Reshaping a nanobody interface on CheW, one side chain at a time

The target here is the CheW protein from Acidothermus, possibly a single domain of it. CheW is an adaptor in bacterial chemotaxis, linking receptors to the kinase CheA. The binder is a nanobody, and both chains are numbered sequentially as shown. Everything below, structures and outcomes alike, is computed; nothing has been measured in an assay.

Target sequence: MSGYVTFQLGSQELACPLHDVREVVRLNRMHTLPGLNAGVSGLLELRGSPLPVVDVRTDAQSRGDVLVLQAETLGVVVDRVTGVITDDVLVPASVRPERLPGYVRDVLVDVTRGEPVLLVDLHALAAVSAG

Starting nanobody: QVQLQESGGGLVQAGGSLRLSCAASGQTFSRLLMGWFRQAPGKEREFVALISWGHGVRYYADSVQGRFTISRDNAETTVYLQMNSLKPEDTAVYYCAASKRYAWPKAEDYDYWGQGTQVTVSS

A model of the two together, with the target as the first chain:
Amino acid sequence: MSGYVTFQLGSQELACPLHDVREVVRLNRMHTLPGLNAGVSGLLELRGSPLPVVDVRTDAQSRGDVLVLQAETLGVVVDRVTGVITDDVLVPASVRPERLPGYVRDVLVDVTRGEPVLLVDLHALAAVSAG
Amino acid sequence: QVQLQESGGGLVQAGGSLRLSCAASGQTFSRLLMGWFRQAPGKEREFVALISWGHGVRYYADSVQGRFTISRDNAETTVYLQMNSLKPEDTAVYYCAASKRYAWPKAEDYDYWGQGTQVTVSS
Repeated sequence: MSGYVTFQLGSQELACPLHDVREVVRLNRMHTLPGLNAGVSGLLELRGSPLPVVDVRTDAQSRGDVLVLQAETLGVVVDRVTGVITDDVLVPASVRPERLPGYVRDVLVDVTRGEPVLLVDLHALAAVSAG
Repeated sequence: QVQLQESGGGLVQAGGSLRLSCAASGQTFSRLLMGWFRQAPGKEREFVALISWGHGVRYYADSVQGRFTISRDNAETTVYLQMNSLKPEDTAVYYCAASKRYAWPKAEDYDYWGQGTQVTVSS
């Protein structure tokens, strides 16, 4: 059984594979410091260690949630995480738009709500937003 | 059906540690999202921590972040809550909970519940 972490950017519902995420933390305090590497929005303290983050939020007023990546020391700050869901609830859509951002891997549908959900590559999403 | 049994509660002084366990039986444990909730006297039940199936994506309530660690052992069909730097405000009955398909930090997202274990933190 596999699954997804679902989250929002503005009104858009997105998902990433569960195995790409190690942890979700509420964004509490992000420090912007002179000299940060290009592409990193700030640093978050996680259990006494700094975590570089890329802030991809579209709602500047959101509290923010951080998707801590499994494969590297990096967090992606999203507007909010909405849940963890199994792959028998979130299934591939039968119809796909012709034009999708490069970070979108597929279009899924939540069979319980009928809403489309964009399956994204978190690394690709962070790279585009980091500019 | 999934049955959940908590253990490990007790009396501890502020600053101390406890480890709670939640033994699961019945359905396939490795497919469950597991959570801990707590309820203090006169208060509503509140979310503490969750851990997903698989490698275990974790999420914590703000009040316990950095002090509590949730983990799971699929071979023993058990979830743990390691509670460090305990405060009197952590005094509550702690409940283990499980969900099969979808969950986030609301009690209504969880299908199965244990009977609870009391944790009392004295000053």

The starting design sits on a largely greasy patch of the target, built around Leu18, Val24, Val84 and Ile85, with charged residues such as Arg22, Glu23 and Arg26 at its side. In CDR1, the binder's Arg31 rests on target Met1 and its Leu33 on target Val84. In CDR2, Ser52, Trp53 and Val57 all touch target Leu18, while the backbone of Arg58 hydrogen-bonds to that of target Val24. Tyr59 lies against the same valine, and Asp62 forms a salt bridge with target Arg26. CDR3 adds backbone hydrogen bonds from Arg101 and Ala103 to target Thr86 and Val84, the side chain of Tyr102 bonds to the backbone of target Thr82, and Trp104 covers the stretch from Val81 to Val84. Each variant below is compared with the parent, meaning the best design up to that point.

The first variant is S52L, in CDR2. If S52L is tested, it should come out far behind the parent, so the starting design stays in place. Ser52 is a small polar residue resting on target Leu18. A leucine there might look like a natural partner for another leucine, but the model can't place the new side chain reliably, so its contacts are unknown. My inference is that the extra bulk is the problem.

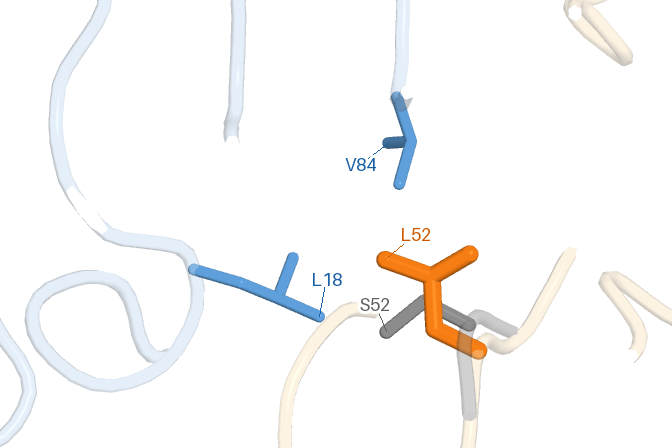
Close-up of S52L laid onto the earlier design's pose, with the old side chain in gray, the new one in orange, and target Leu18 and Val84 in blue. Here and below, any dashes link polar atoms that lie close in one sampled model; the discussion ignores those that don't recur across predictions.

The next variant is L33R, in CDR1. With L33R in place, the binder is predicted to fall far short of the parent, and the change is dropped. Leu33 sits against target Val84, one greasy side chain on another. The position of Arg33 is too uncertain to read any contact from it. A likely reason for the drop is that a positive charge gains little from facing a valine.

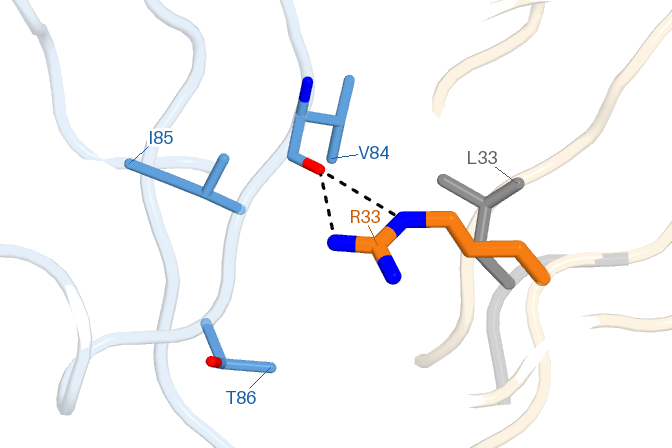
Close-up of L33R, with target Val84, Ile85 and Thr86.

Then comes A103I, in CDR3. Computed interface for A103I against the target: likely far worse than the parent's, so alanine stays. The backbone hydrogen bond between residue 103 and target Val84 survives the change. What disappears is around it: Leu33 no longer touches Val84, Trp53 lets go of target Ile85, and Trp104 lets go of target Val24. Isoleucine is much bulkier than alanine, and it probably disturbs its neighbors.

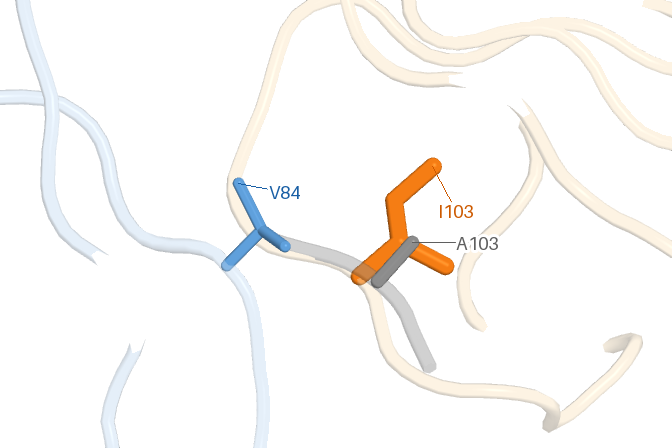
Close-up of A103I, with target Val84.

The next change is G56D, in CDR2. If G56D is tested, it should come out far behind the parent, which is kept. Gly56 makes only marginal contact with target Arg22. An aspartate might be expected to attract that arginine, yet the modelled contact stays just as slight. Elsewhere, the side chain of Tyr102 gains a hydrogen bond to target Arg113, while Trp53 loses Ile85 and Val57 loses target Glu23. Those losses may contribute, but they don't clearly account for so large a drop.

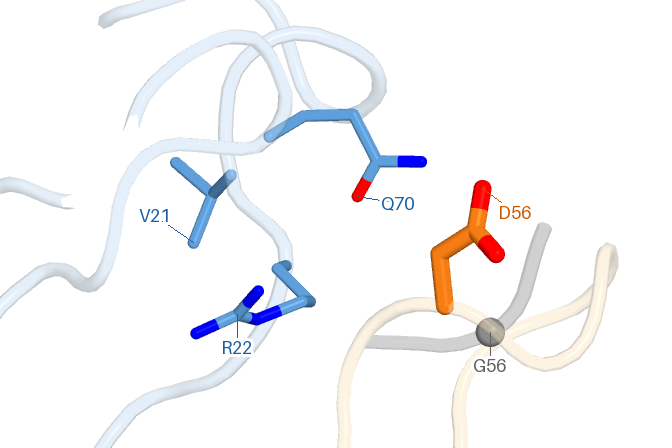
Close-up of G56D, with target Val21, Arg22 and Gln70.

Next door is V57D, also in CDR2. With V57D in place, the binder is expected to do far worse than the parent, and valine is retained. Val57 nestles among target Leu18, Val21 and Glu23. The model gives no dependable position for Asp57, so its new contacts can't be described. The chemistry suggests a reason, though: a negative charge suits neither the two greasy residues nor the like-charged glutamate.

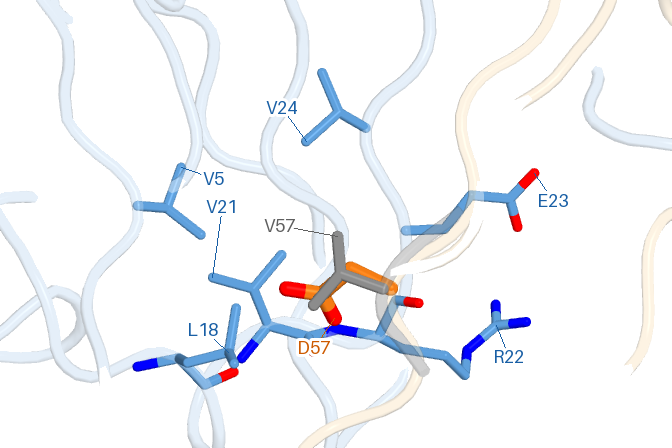
Close-up of V57D laid onto the earlier design's pose, with target Val5, Leu18, Val21, Arg22, Glu23 and Val24.

The following variant, R31G, is in CDR1. Computed interface for R31G against the target: likely worse than the parent's, so the arginine stays. Arg31 lies against target Met1. Gly31 has no side chain to do that, and merely grazes target Thr86. Val57 picks up target Val5, but Trp53 loses Val84 and Ile85, and the side chain of Trp104 loses its hydrogen bond to the backbone of target Val81. The missing side chain is the plausible root of this.

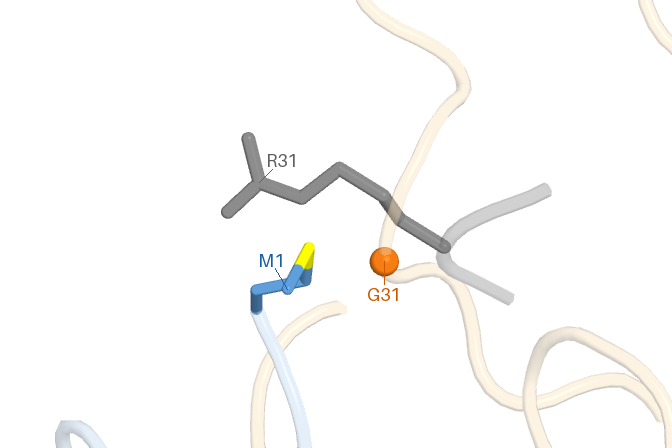
Close-up of R31G, with target Met1.

Back at position 33, the variant is L33I. If L33I is tested, it should come out ahead of the parent, so it is carried forward and becomes the new parent. The listed contact is unchanged: Ile33 rests on target Val84 just as Leu33 did. The two side chains are equally greasy and differ only in where they branch, so a subtle difference in fit is a reasonable guess, but the contacts themselves don't show the reason.

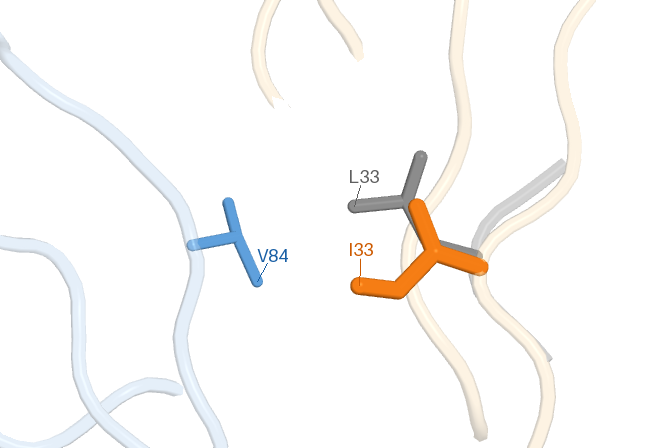
Close-up of L33I, with target Val84.

On top of L33I comes W53H, in CDR2. With W53H in place, the binder is predicted to outperform the parent, and the design carrying both changes becomes the new parent. In the L33I design, Trp53 spreads over target Met1, Gly3, Leu18, Val84, Ile85 and Thr86. His53 keeps only Met1, Leu18 and Thr86, and Arg101 also loses its contact with target Val89. So the prediction improves while contacts are lost. Perhaps a smaller, more polar ring fits better here, but the contact list alone doesn't explain it.

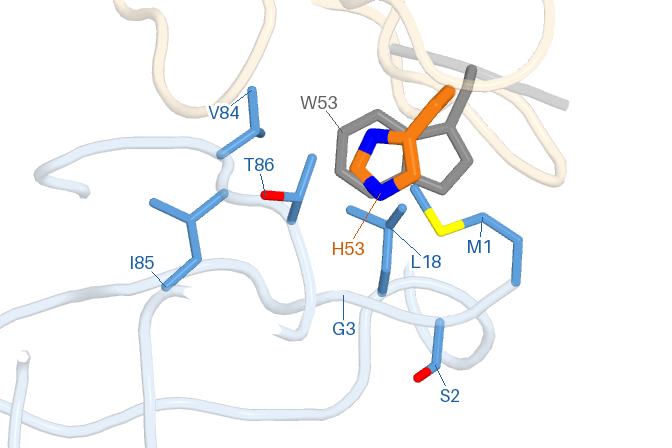
Close-up of W53H, with target Met1, Ser2, Gly3, Leu18, Val84, Ile85 and Thr86.

Position 56 returns with G56E. Computed interface for G56E against the target: likely worse than the parent's, so glycine remains. Glu56 carries the same charge as the aspartate tried earlier, on a longer side chain, and like Gly56 it only brushes target Arg22. No salt bridge appears in the model. The opposite charges look promising on paper, but nothing in the contacts explains the decline.

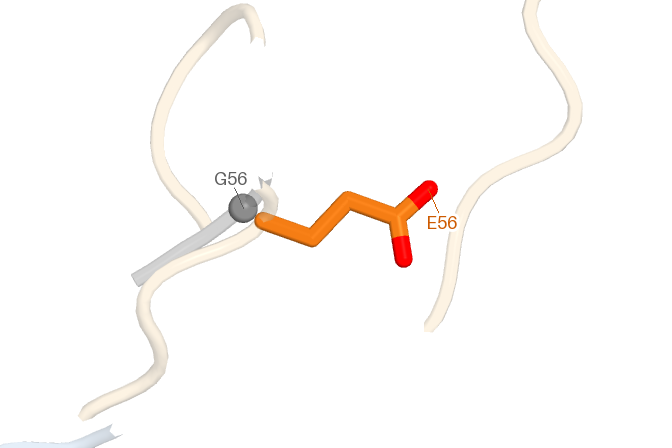
Close-up of G56E, where no target residue is close enough to be drawn.

In CDR3, the next variant is W104Y. If W104Y is tested, it should come out far behind the parent, and the tryptophan is kept. Trp104 covers target Val24, Val81, Thr82, Gly83 and Val84, and its side chain hydrogen-bonds to the backbone of Val81. Tyr104 touches Thr82, Gly83, Ile85 and Arg113 instead, without that bond. New hydrogen bonds from the side chains of His55 and Gln65 to the backbones of target Val21 and Arg26 don't make up for it. Tyrosine is aromatic too, so the smaller ring is the likely shortfall.

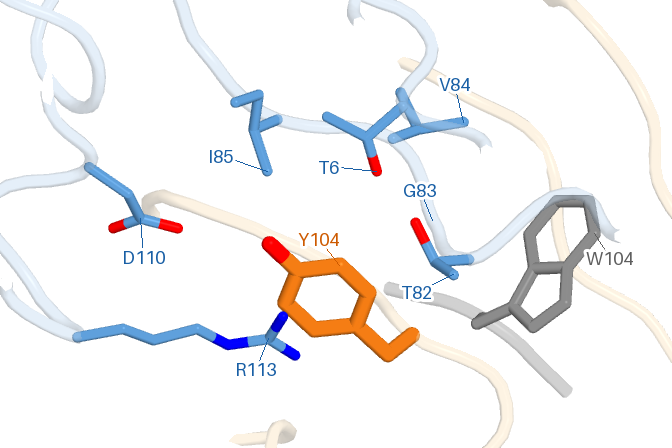
Close-up of W104Y, with target Thr6, Thr82, Gly83, Val84, Ile85, Asp110 and Arg113.

Two positions earlier sits Y102R. With Y102R in place, the binder is expected to roughly match the parent, which is therefore kept. Tyr102 touches target Gly83 and Ile85, and its side chain bonds to the backbone of Thr82. Arg102 gives up that bond and Gly83, holds on to Ile85, and forms a salt bridge with target Asp110. It also ends up near target Arg113, another positive charge. The attraction and the repulsion may largely offset each other.

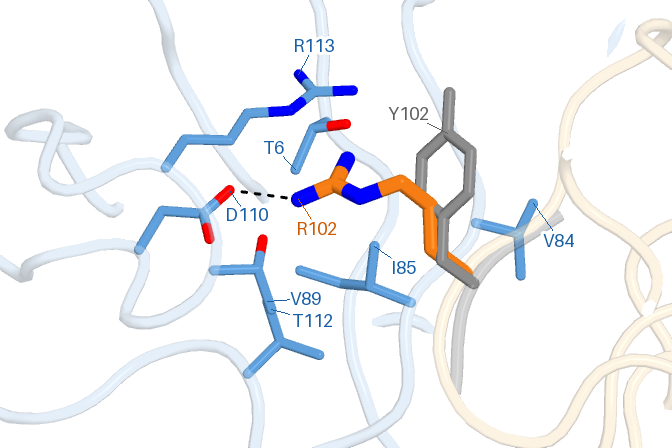
Close-up of Y102R, with target Thr6, Val84, Ile85, Val89, Asp110, Thr112 and Arg113.

The CDR2 variant G54A follows. Computed interface for G54A against the target: likely about equal to the parent's, so it isn't carried forward. Neither Gly54 nor Ala54 holds any lasting contact with the target. Around it, Ile33 gains Met1, His53 swaps Thr86 for target His19, and the backbone of His55 gains a hydrogen bond to target Gln70. Adding one small methyl group at a spot that doesn't touch the target would plausibly change little.

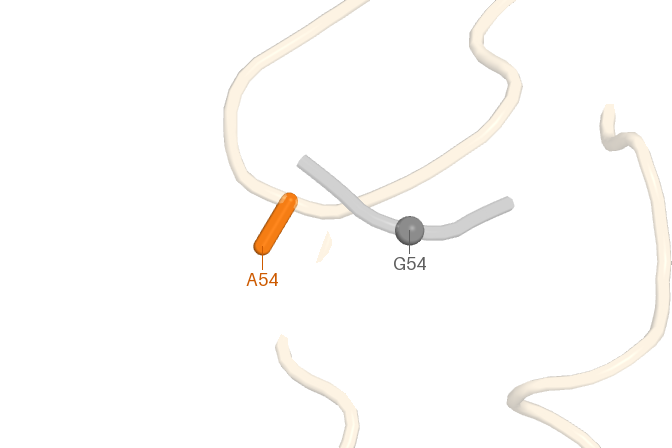
Close-up of G54A with the old binder laid onto the new pose, where no target residue is close enough to be drawn.

Beside it is H55N. If H55N is tested, it should come out about level with the parent, which stays as it is. His55 rests on target His19. Asn55 is smaller and only skims His19 and Gln70. Both side chains are polar, and the lost contact seems to matter little to the prediction.

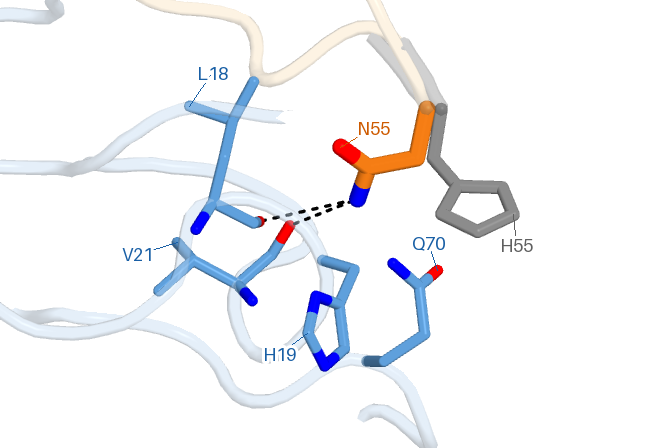
Close-up of H55N, with target Leu18, His19, Val21 and Gln70.

At the end of CDR2, the variant is Y59P. With Y59P in place, the binder is predicted to do far worse than the parent, so tyrosine stays. Tyr59 lies against target Val24. Where Pro59 would sit is unclear from the model. Proline has no aromatic ring to cover the valine, which is probably part of the loss.

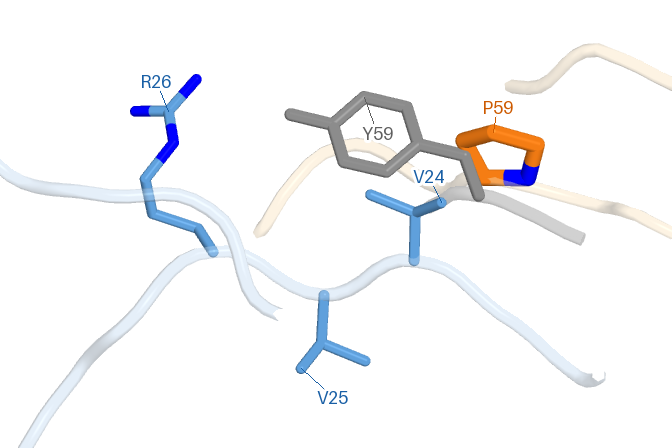
Close-up of Y59P, with target Val24, Val25 and Arg26.

Position 57 comes up again as V57W. Computed interface for V57W against the target: likely far worse than the parent's, and valine is kept. Val57 touches target Val5, Leu18, Val21 and Glu23. Trp57 loses Val21 but adds Arg22, Val24 and Val84. Meanwhile Arg58 loses its backbone hydrogen bond with Val24, and Trp104 loses its contact with that residue. The large ring probably takes up room its neighbors need.

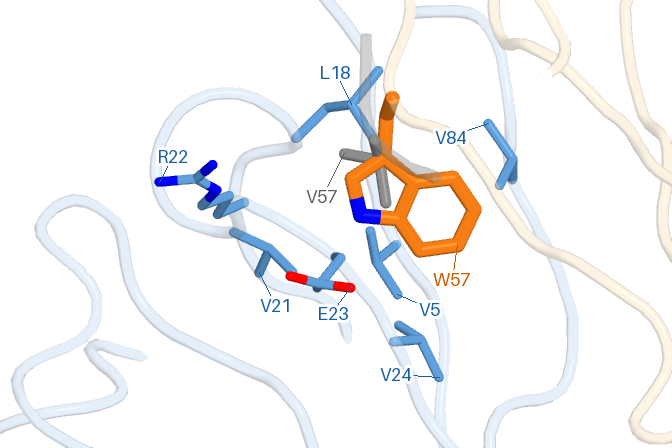
Close-up of V57W, with target Val5, Leu18, Val21, Arg22, Glu23, Val24 and Val84.

Position 31 is also revisited, with R31Y. If R31Y is tested, it should come out about level with the parent, so arginine remains. Arg31 and Tyr31 both lie against target Met1. Either side chain is big enough to cover the methionine, which would fit with the similar predictions.

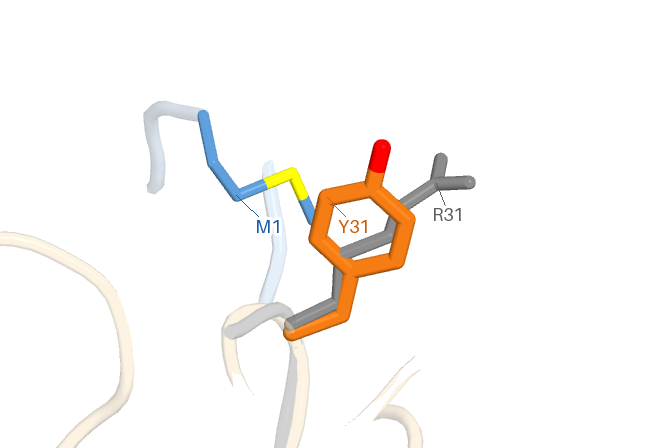
Close-up of R31Y, with target Met1.

The best design overall is therefore the starting nanobody with L33I and W53H, and it is predicted to be far better than the start.

Final nanobody: QVQLQESGGGLVQAGGSLRLSCAASGQTFSRLIMGWFRQAPGKEREFVALISHGHGVRYYADSVQGRFTISRDNAETTVYLQMNSLKPEDTAVYYCAASKRYAWPKAEDYDYWGQGTQVTVSS

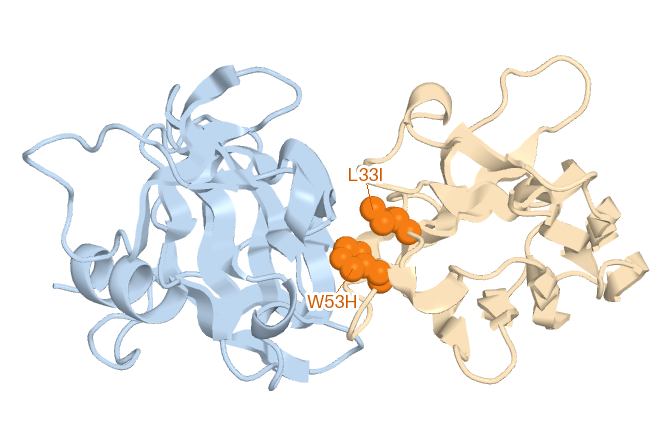
The whole final complex, with the target in pale blue, the binder in pale orange, and the side chains that differ from the start as orange spheres.

So what does this target want from a binder? The predictions favor a greasy residue at position 33 against Val84, with isoleucine ahead of leucine and arginine far behind. At 57 they favor a compact greasy side chain: both a charge and a large ring are costly. Position 104 wants the full tryptophan, and 59 favors tyrosine over proline. Position 103 favors alanine over isoleucine, and 52 favors serine over leucine, so added bulk looks risky at both. At 53, histidine is preferred to tryptophan, a reminder that more contact isn't always a better prediction.

Position 31 needs a side chain that can cover Met1, and either arginine or tyrosine will do. Positions 54, 55 and 102 tolerated the single change tried at each. Glycine is best left alone at 56, since both acids do worse there despite the nearby Arg22. Asp62, with its salt bridge to Arg26, and Arg101, which in the final model pairs with target Asp88, look worth keeping, though neither was varied.